# Fitting a minibinder to nucleoid-associated protein GX462_01955

A phenylalanine sits on a helix of the target, with leucines and isoleucines nearby and polar residues around them. The target is nucleoid-associated protein GX462_01955 from Thermotogota, possibly just one domain of it, and the binder is a 65-residue miniprotein. Every interface here is generated by a model, and every effect on binding is predicted from it rather than measured.

Target sequence: MAKKMRSFGGKSLRPSSTSGKPSMQDLMTKINQAGETMQEIEESFAQKSFEITAGGGAIKITMKGDFHISAIELEDGLLEEKEELTDLLSAAFNQAIETVSKEKDAELEQLKTQLGIGGLGI

Starting binder: SSDEEKLKEVKEIIEIMKKDKDFKGLGESLELIAKIMKEVEGDIEVLLENTLKNYKFYLKYELNQ

Backbone model:
Amino acid sequence: MAKKMRSFGGKSLRPSSTSGKPSMQDLMTKINQAGETMQEIEESFAQKSFEITAGGGAIKITMKGDFHISAIELEDGLLEEKEELTDLLSAAFNQAIETVSKEKDAELEQLKTQLGIGGLGI
Amino acid sequence: SSDEEKLKEVKEIIEIMKKDKDFKGLGESLELIAKIMKEVEGDIEVLLENTLKNYKFYLKYELNQ
Repeated sequence: MAKKMRSFGGKSLRPSSTSGKPSMQDLMTKINQAGETMQEIEESFAQKSFEITAGGGAIKITMKGDFHISAIELEDGLLEEKEELTDLLSAAFNQAIETVSKEKDAELEQLKTQLGIGGLGI
Repeated sequence: SSDEEKLKEVKEIIEIMKKDKDFKGLGESLELIAKIMKEVEGDIEVLLENTLKNYKFYLKYELNQ
């Protein structure tokens, strides 16, 4: 009885079995919950819509979080100016990809930071 | 022709992206952009440059994963 480390004794006689107390099971539960939360964010993000404009509003692209385009709106007369249309469409599309990508990465990084797994483990 | 070769390269890149489930949406969007540019007789070189830029984005993502 010399060791109050016997505080181990009571609990160390229950090795990390299926008793539901081991820290390994607690760790796996946290990992599973983080994975489920990230998946929920990715699925929810895929449904979000983003509106991107170029040319002072001459073109508007509505893009979903999974990069699918749901709408393209053109100012009257733009169809008559093929070079301007081509340049603006390309610029708006690239801006849309960049915006959606940055917003998704920011949401996931913010969650990882809140869970304590962001830049610390990556 | 040069435009035909550029359009062929664009289509090949789009098909690569559409087979990747994480980039299928991007591939479909590039396909829509390509169709619009063809219908309005837009500059195919601009289309190719845009497609290559998005292909570089795709490859960077794949190589870093």

Each step makes one or two swaps in the baseline, the best design so far.

## Step 1: Lys53Arg

Problem: What happens when Lys53, on the binder's helix 3, becomes arginine?

Solution: Predicted binding is about the same, so the baseline stays. Both long, positive side chains lie against the target's Asn94, and arginine adds no new contact.

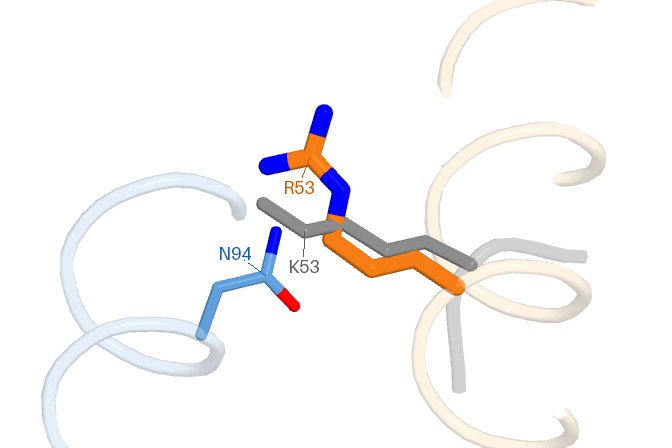
Lys53Arg beside Asn94, with the old side chain gray, the new one orange and the target's residues blue. These views use one predicted model apiece and draw its polar contacts as dashes; only those that persist from model to model count as bonds in the text.

## Step 2: Leu26Asn

Problem: How does asparagine fare in place of Leu26 on helix 2?

Solution: The variant is predicted to bind far more weakly and is dropped. Leucine rests against the target's Phe67 and Ile97, whereas the variant cannot be placed reliably. A polar amide probably suits these hydrophobic neighbors poorly.

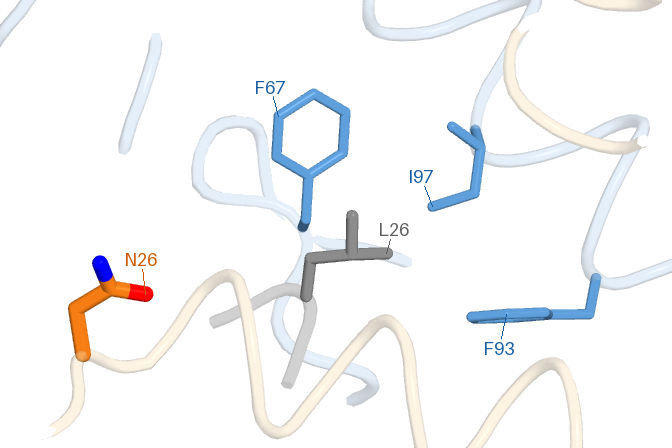
Leu26Asn laid onto the baseline's pose, with the target's Phe67, Phe93 and Ile97.

## Step 3: Glu41Tyr and Phe57Tyr

Problem: What do tyrosines do at loop position 41 and helix 3 position 57?

Solution: Predicted binding is weaker, and neither is kept. Glu41's salt bridge to the target's Lys82 becomes a simple contact. Tyr57 trades the target's Ile97 for Phe67 and adds a hydrogen bond to Ser101, while the binder's Asn50 leaves Ser90. The lost charge pair may outweigh the new bond, but the swaps are not tested separately.

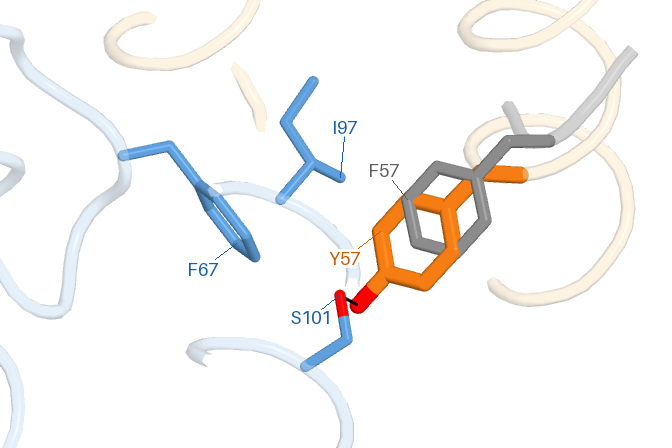
Phe57Tyr with the target's Phe67, Ile97 and Ser101.

## Step 4: Leu30Glu

Problem: What follows from replacing Leu30 on helix 2 with glutamate?

Solution: By the model, this variant is far less likely to bind, and it is discarded. Leucine touches the target's Phe93; with glutamate, no dependable complex emerges. Burying a charge beside that ring is probably costly.

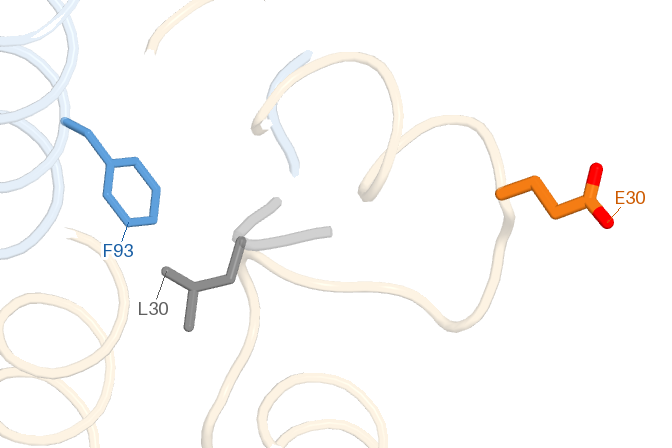
Leu30Glu laid onto the baseline's pose beside the target's Phe93.

## Step 5: Ser29Val and Met37Ile

Problem: How do two branched side chains on helix 2, Ser29Val and Met37Ile, affect the design?

Solution: Predicted binding is much weaker, so the baseline holds. Ser29 hydrogen-bonds to the target's backbone at Phe67 and Ile69, and Met37 lies across Thr86 and Leu89. The variant's position is uncertain. Valine lacks serine's hydroxyl and isoleucine lacks methionine's reach, so either could be responsible.

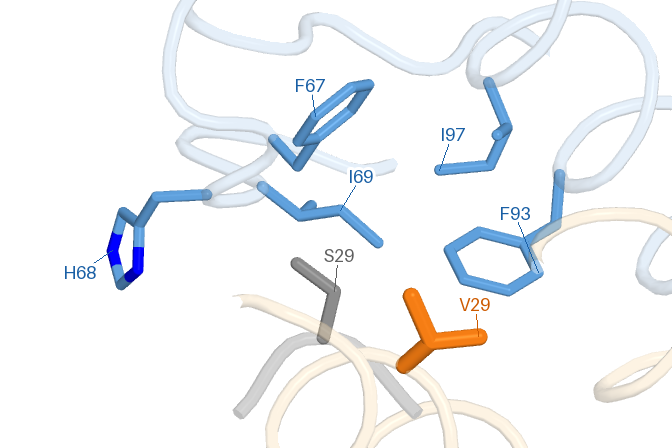
Ser29Val laid onto the baseline's pose, near the target's Phe67, Ile69 and Phe93.

## Step 6: Glu41Lys and Asn50His

Problem: What comes of pairing Glu41Lys in the loop with Asn50His on helix 3?

Solution: The pair is predicted to bind more weakly and is set aside. Lys41 only grazes the target's Lys82, a like charge. His50 keeps Ser90 and reaches Phe93, but the hydrogen bonds from binder positions 50 and 54 to Asn94 disappear. The charge reversal is a plausible cause, though not an isolated one.

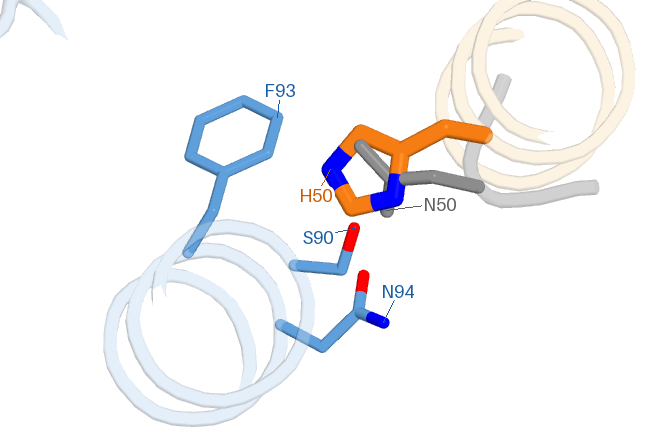
Asn50His with the target's Ser90, Phe93 and Asn94.

## Step 7: Phe57His

Problem: What changes when histidine replaces Phe57 on helix 3?

Solution: Predicted binding hardly moves, and the baseline remains. Phenylalanine touches the target's Ile97 and Ser101, while histidine makes no lasting contact. The binder's Asn50 also leaves Ser90. These contacts seem to contribute little.

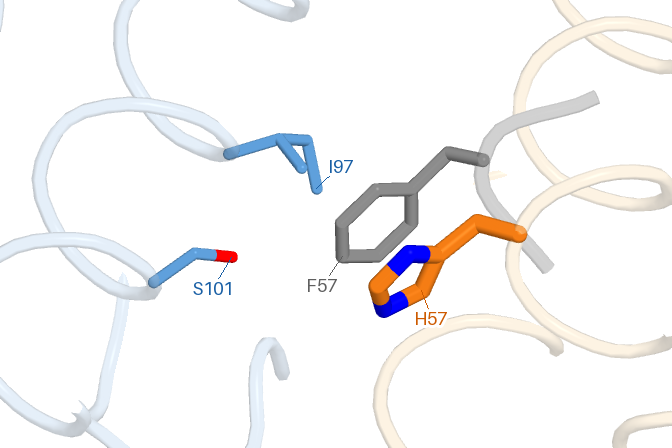
Phe57His with the target's Ile97 and Ser101.

## Step 8: Gly42Lys and Val46Ile

Problem: How does the design respond to Gly42Lys in the loop and Val46Ile on helix 3?

Solution: It is less likely to bind, by the model, so both swaps go. Ile46 meets the target's Thr86 as valine does, but Lys42 loses glycine's faint contact there. The binder's Val40 gains Lys82, Glu41 loses its salt bridge, and Asn50 leaves Ser90. Replacing flexible glycine may reshape the loop.

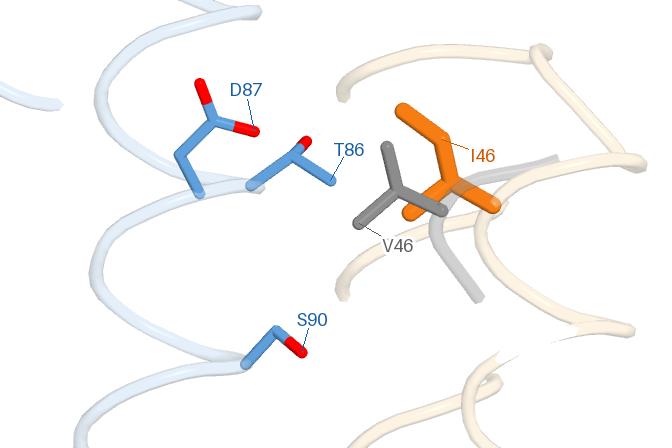
Val46Ile with the target's Thr86, Asp87 and Ser90.

## Step 9: Glu41Trp and Asp43Gln

Problem: What is the effect of two loop swaps, Glu41Trp and Asp43Gln?

Solution: Far weaker binding is predicted, and the baseline stands. Glu41 pairs with the target's Lys82 and Asp43 brushes Thr86, but the variant finds no trustworthy arrangement. Removing both negative charges, or adding a bulky ring, may be the cause.

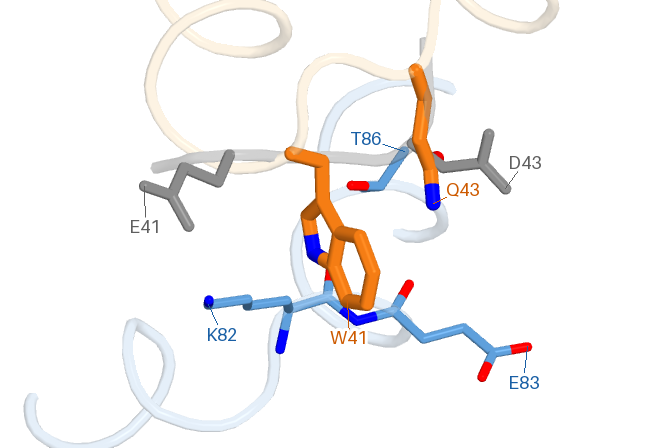
Glu41Trp and Asp43Gln with the target's Lys82, Glu83 and Thr86.

## Step 10: Met37Asn and Asp43Ser

Problem: Where do Met37Asn on helix 2 and Asp43Ser in the loop take the design?

Solution: The model makes it much less likely to bind, and it is dropped. Its placement is too doubtful to read contacts from. Short, polar asparagine probably cannot cover the target's Thr86 and Leu89 as methionine does, though losing Asp43, which lightly touches Thr86, may also matter.

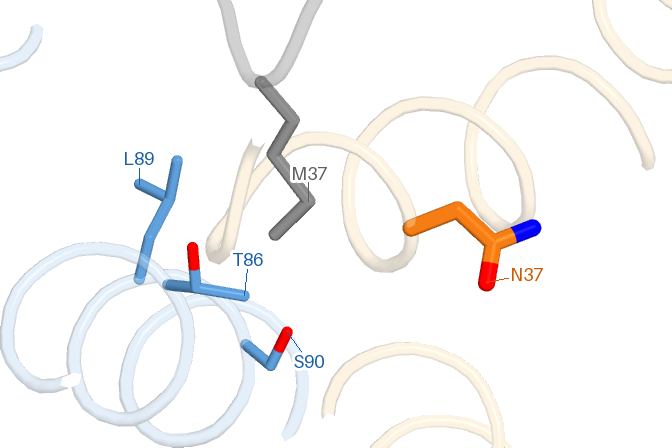
Met37Asn laid onto the baseline's pose, with the target's Thr86, Leu89 and Ser90.

## Step 11: Leu26Ile and Asn54Gln

Problem: What results from Leu26Ile on helix 2 together with Asn54Gln on helix 3?

Solution: This design is predicted to bind more tightly and becomes the baseline. Ile26 keeps leucine's contacts with the target's Phe67 and Ile97. Position 54 gives up its hydrogen bond to Asn94, and the longer glutamine lies against Phe93 and Ile97. Meanwhile the binder's Ser29 loses Phe93 and Phe57 loses Ile97. A closer fit over the hydrophobic patch may explain the gain, but neither swap can be credited alone.

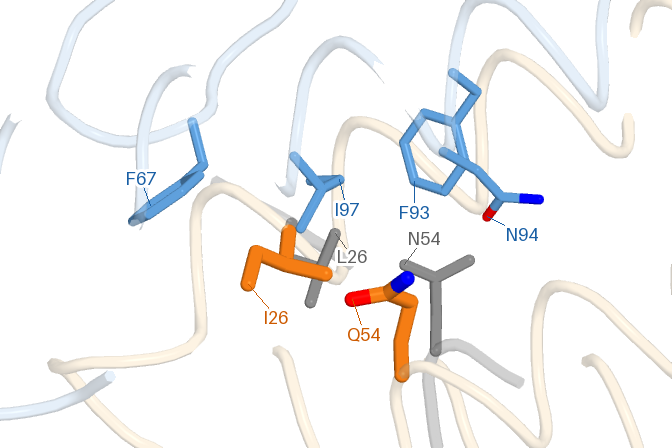
Leu26Ile and Asn54Gln with the target's Phe67, Phe93, Asn94 and Ile97.

## Step 12: Asn50Leu

Problem: How does leucine do in place of Asn50 on helix 3?

Solution: Predicted binding is stronger, and Leu50 joins Ile26 and Gln54 in the baseline. Asparagine hydrogen-bonds here to the target's Ser90 and Asn94; leucine instead presses against Ser90 and Phe93. A backbone hydrogen bond between the binder's Asp43 and the target's Thr86 also goes. Nonpolar cover for Phe93 appears to be worth more than these bonds.

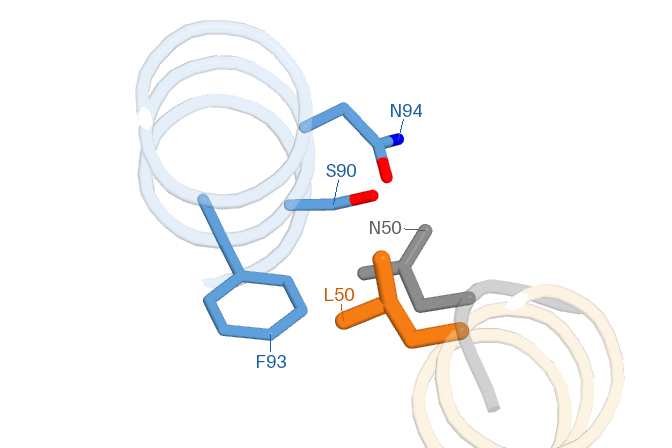
Asn50Leu with the target's Ser90, Phe93 and Asn94.

## Step 13: Ile36Val and Asp43Val

Problem: What happens with valine replacing both Ile36 on helix 2 and Asp43 in the loop?

Solution: The variant is predicted to bind much more weakly and is not kept. Ile36 reaches the target's Leu89, whereas the shorter valine only skims Ile72 and Leu74. Val43 sits more firmly on Thr86 than aspartate does. A gap beside Leu89 or the loop's lost charge could account for the drop.

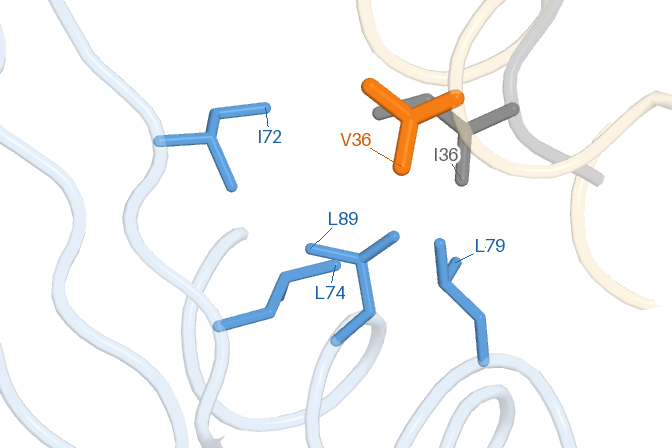
Ile36Val with the target's Ile72, Leu74, Leu79 and Leu89.

## Step 14: Glu45Asp

Problem: What does shortening Glu45 on helix 3 to aspartate do?

Solution: Predicted binding is essentially unchanged, as is the baseline. The charge is preserved, and neither side chain consistently touches the target.

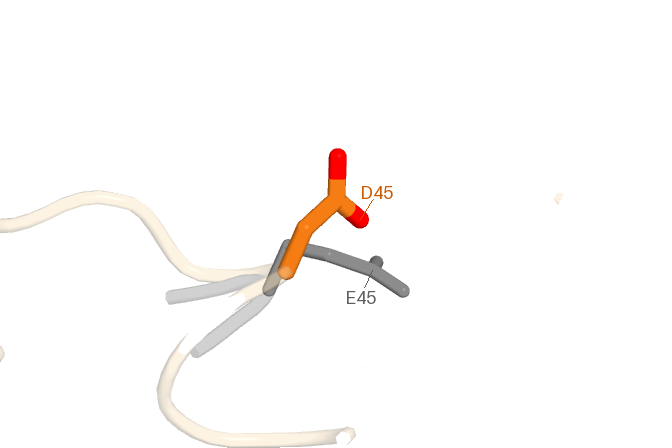
Glu45Asp, with no target residue close enough to draw.

## Step 15: Ser29Leu

Problem: How does the binder fare with leucine replacing Ser29 on helix 2?

Solution: By the model, it is far less likely to bind, so serine stays. Ser29 fits against the target's Ile69 and Phe93 while hydrogen-bonding to the backbone of Phe67 and Ile69; the variant cannot be positioned with confidence. Like valine in step 5, leucine adds bulk and removes the hydroxyl, suggesting this spot needs something small and polar.

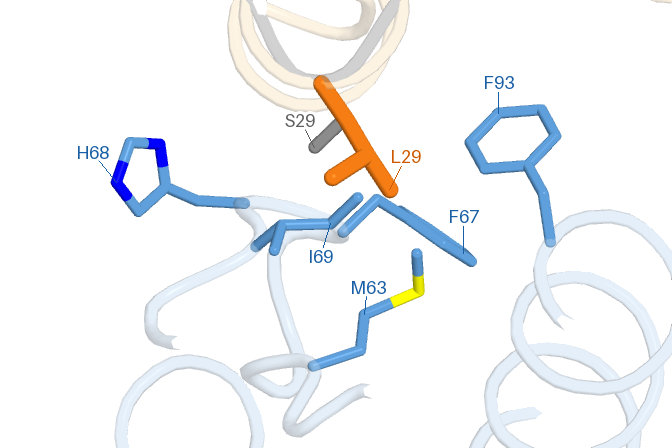
Ser29Leu laid onto the baseline's pose, near the target's Phe67, Ile69 and Phe93.

## Step 16: Glu28Leu and Leu50Phe

Problem: What do Glu28Leu on helix 2 and Leu50Phe on helix 3 do together?

Solution: Predicted binding is far weaker, and both are dropped. Leu28 touches the target's His68 but cannot make glutamate's hydrogen bond to it. Phe50 meets Ser90 and Phe93, as leucine does. The lost bond or crowding by the ring may matter, but the contacts do not explain so large a fall.

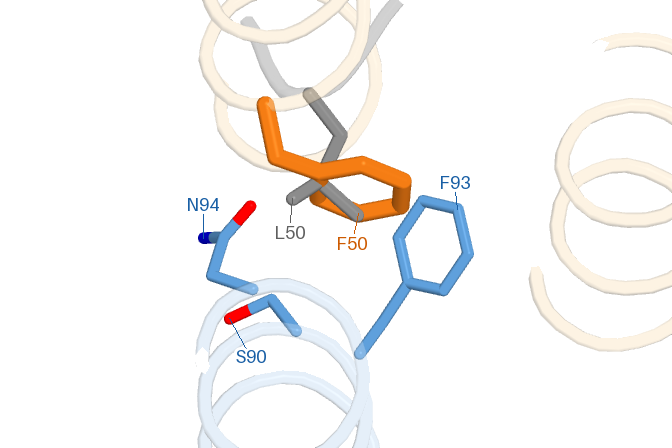
Leu50Phe with the target's Ser90, Phe93 and Asn94.

## What this target wants

The best design comes from step 12 and carries Leu26Ile, Asn50Leu and Asn54Gln. It is predicted to bind far more tightly than the start, with a confidently modelled interface.

Final binder: SSDEEKLKEVKEIIEIMKKDKDFKGIGESLELIAKIMKEVEGDIEVLLELTLKQYKFYLKYELNQ

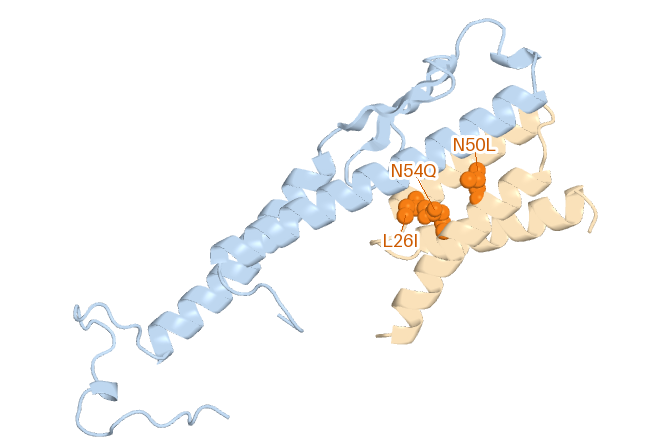
The final complex, with the target pale blue, the binder pale orange and the changed side chains as orange spheres.

The predictions favor hydrophobic cover over the target's Phe67, Ile69, Leu89, Phe93 and Ile97. The binder's helix 2 supplies it through Ile26, Leu30, Leu32, Ile33, Ile36 and Met37. Helix 3 adds Leu50 and Gln54 beside Phe93, in place of hydrogen bonds to Asn94.

They also favor particular polar partners, above all a small Ser29 bonding to the target's backbone. Glu41 opposite Lys82 and Glu28 opposite His68 look worth keeping, though both are changed only in paired swaps. Positions 45, 53 and 57 tolerate the single swaps tried.

The predictions argue against asparagine at 26, a negative charge at 30 and hydrophobic bulk at 29. With less certainty, they also discourage shorter side chains at 36 and 37, a ring at 50, and changes to the loop from Glu41 to Asp43.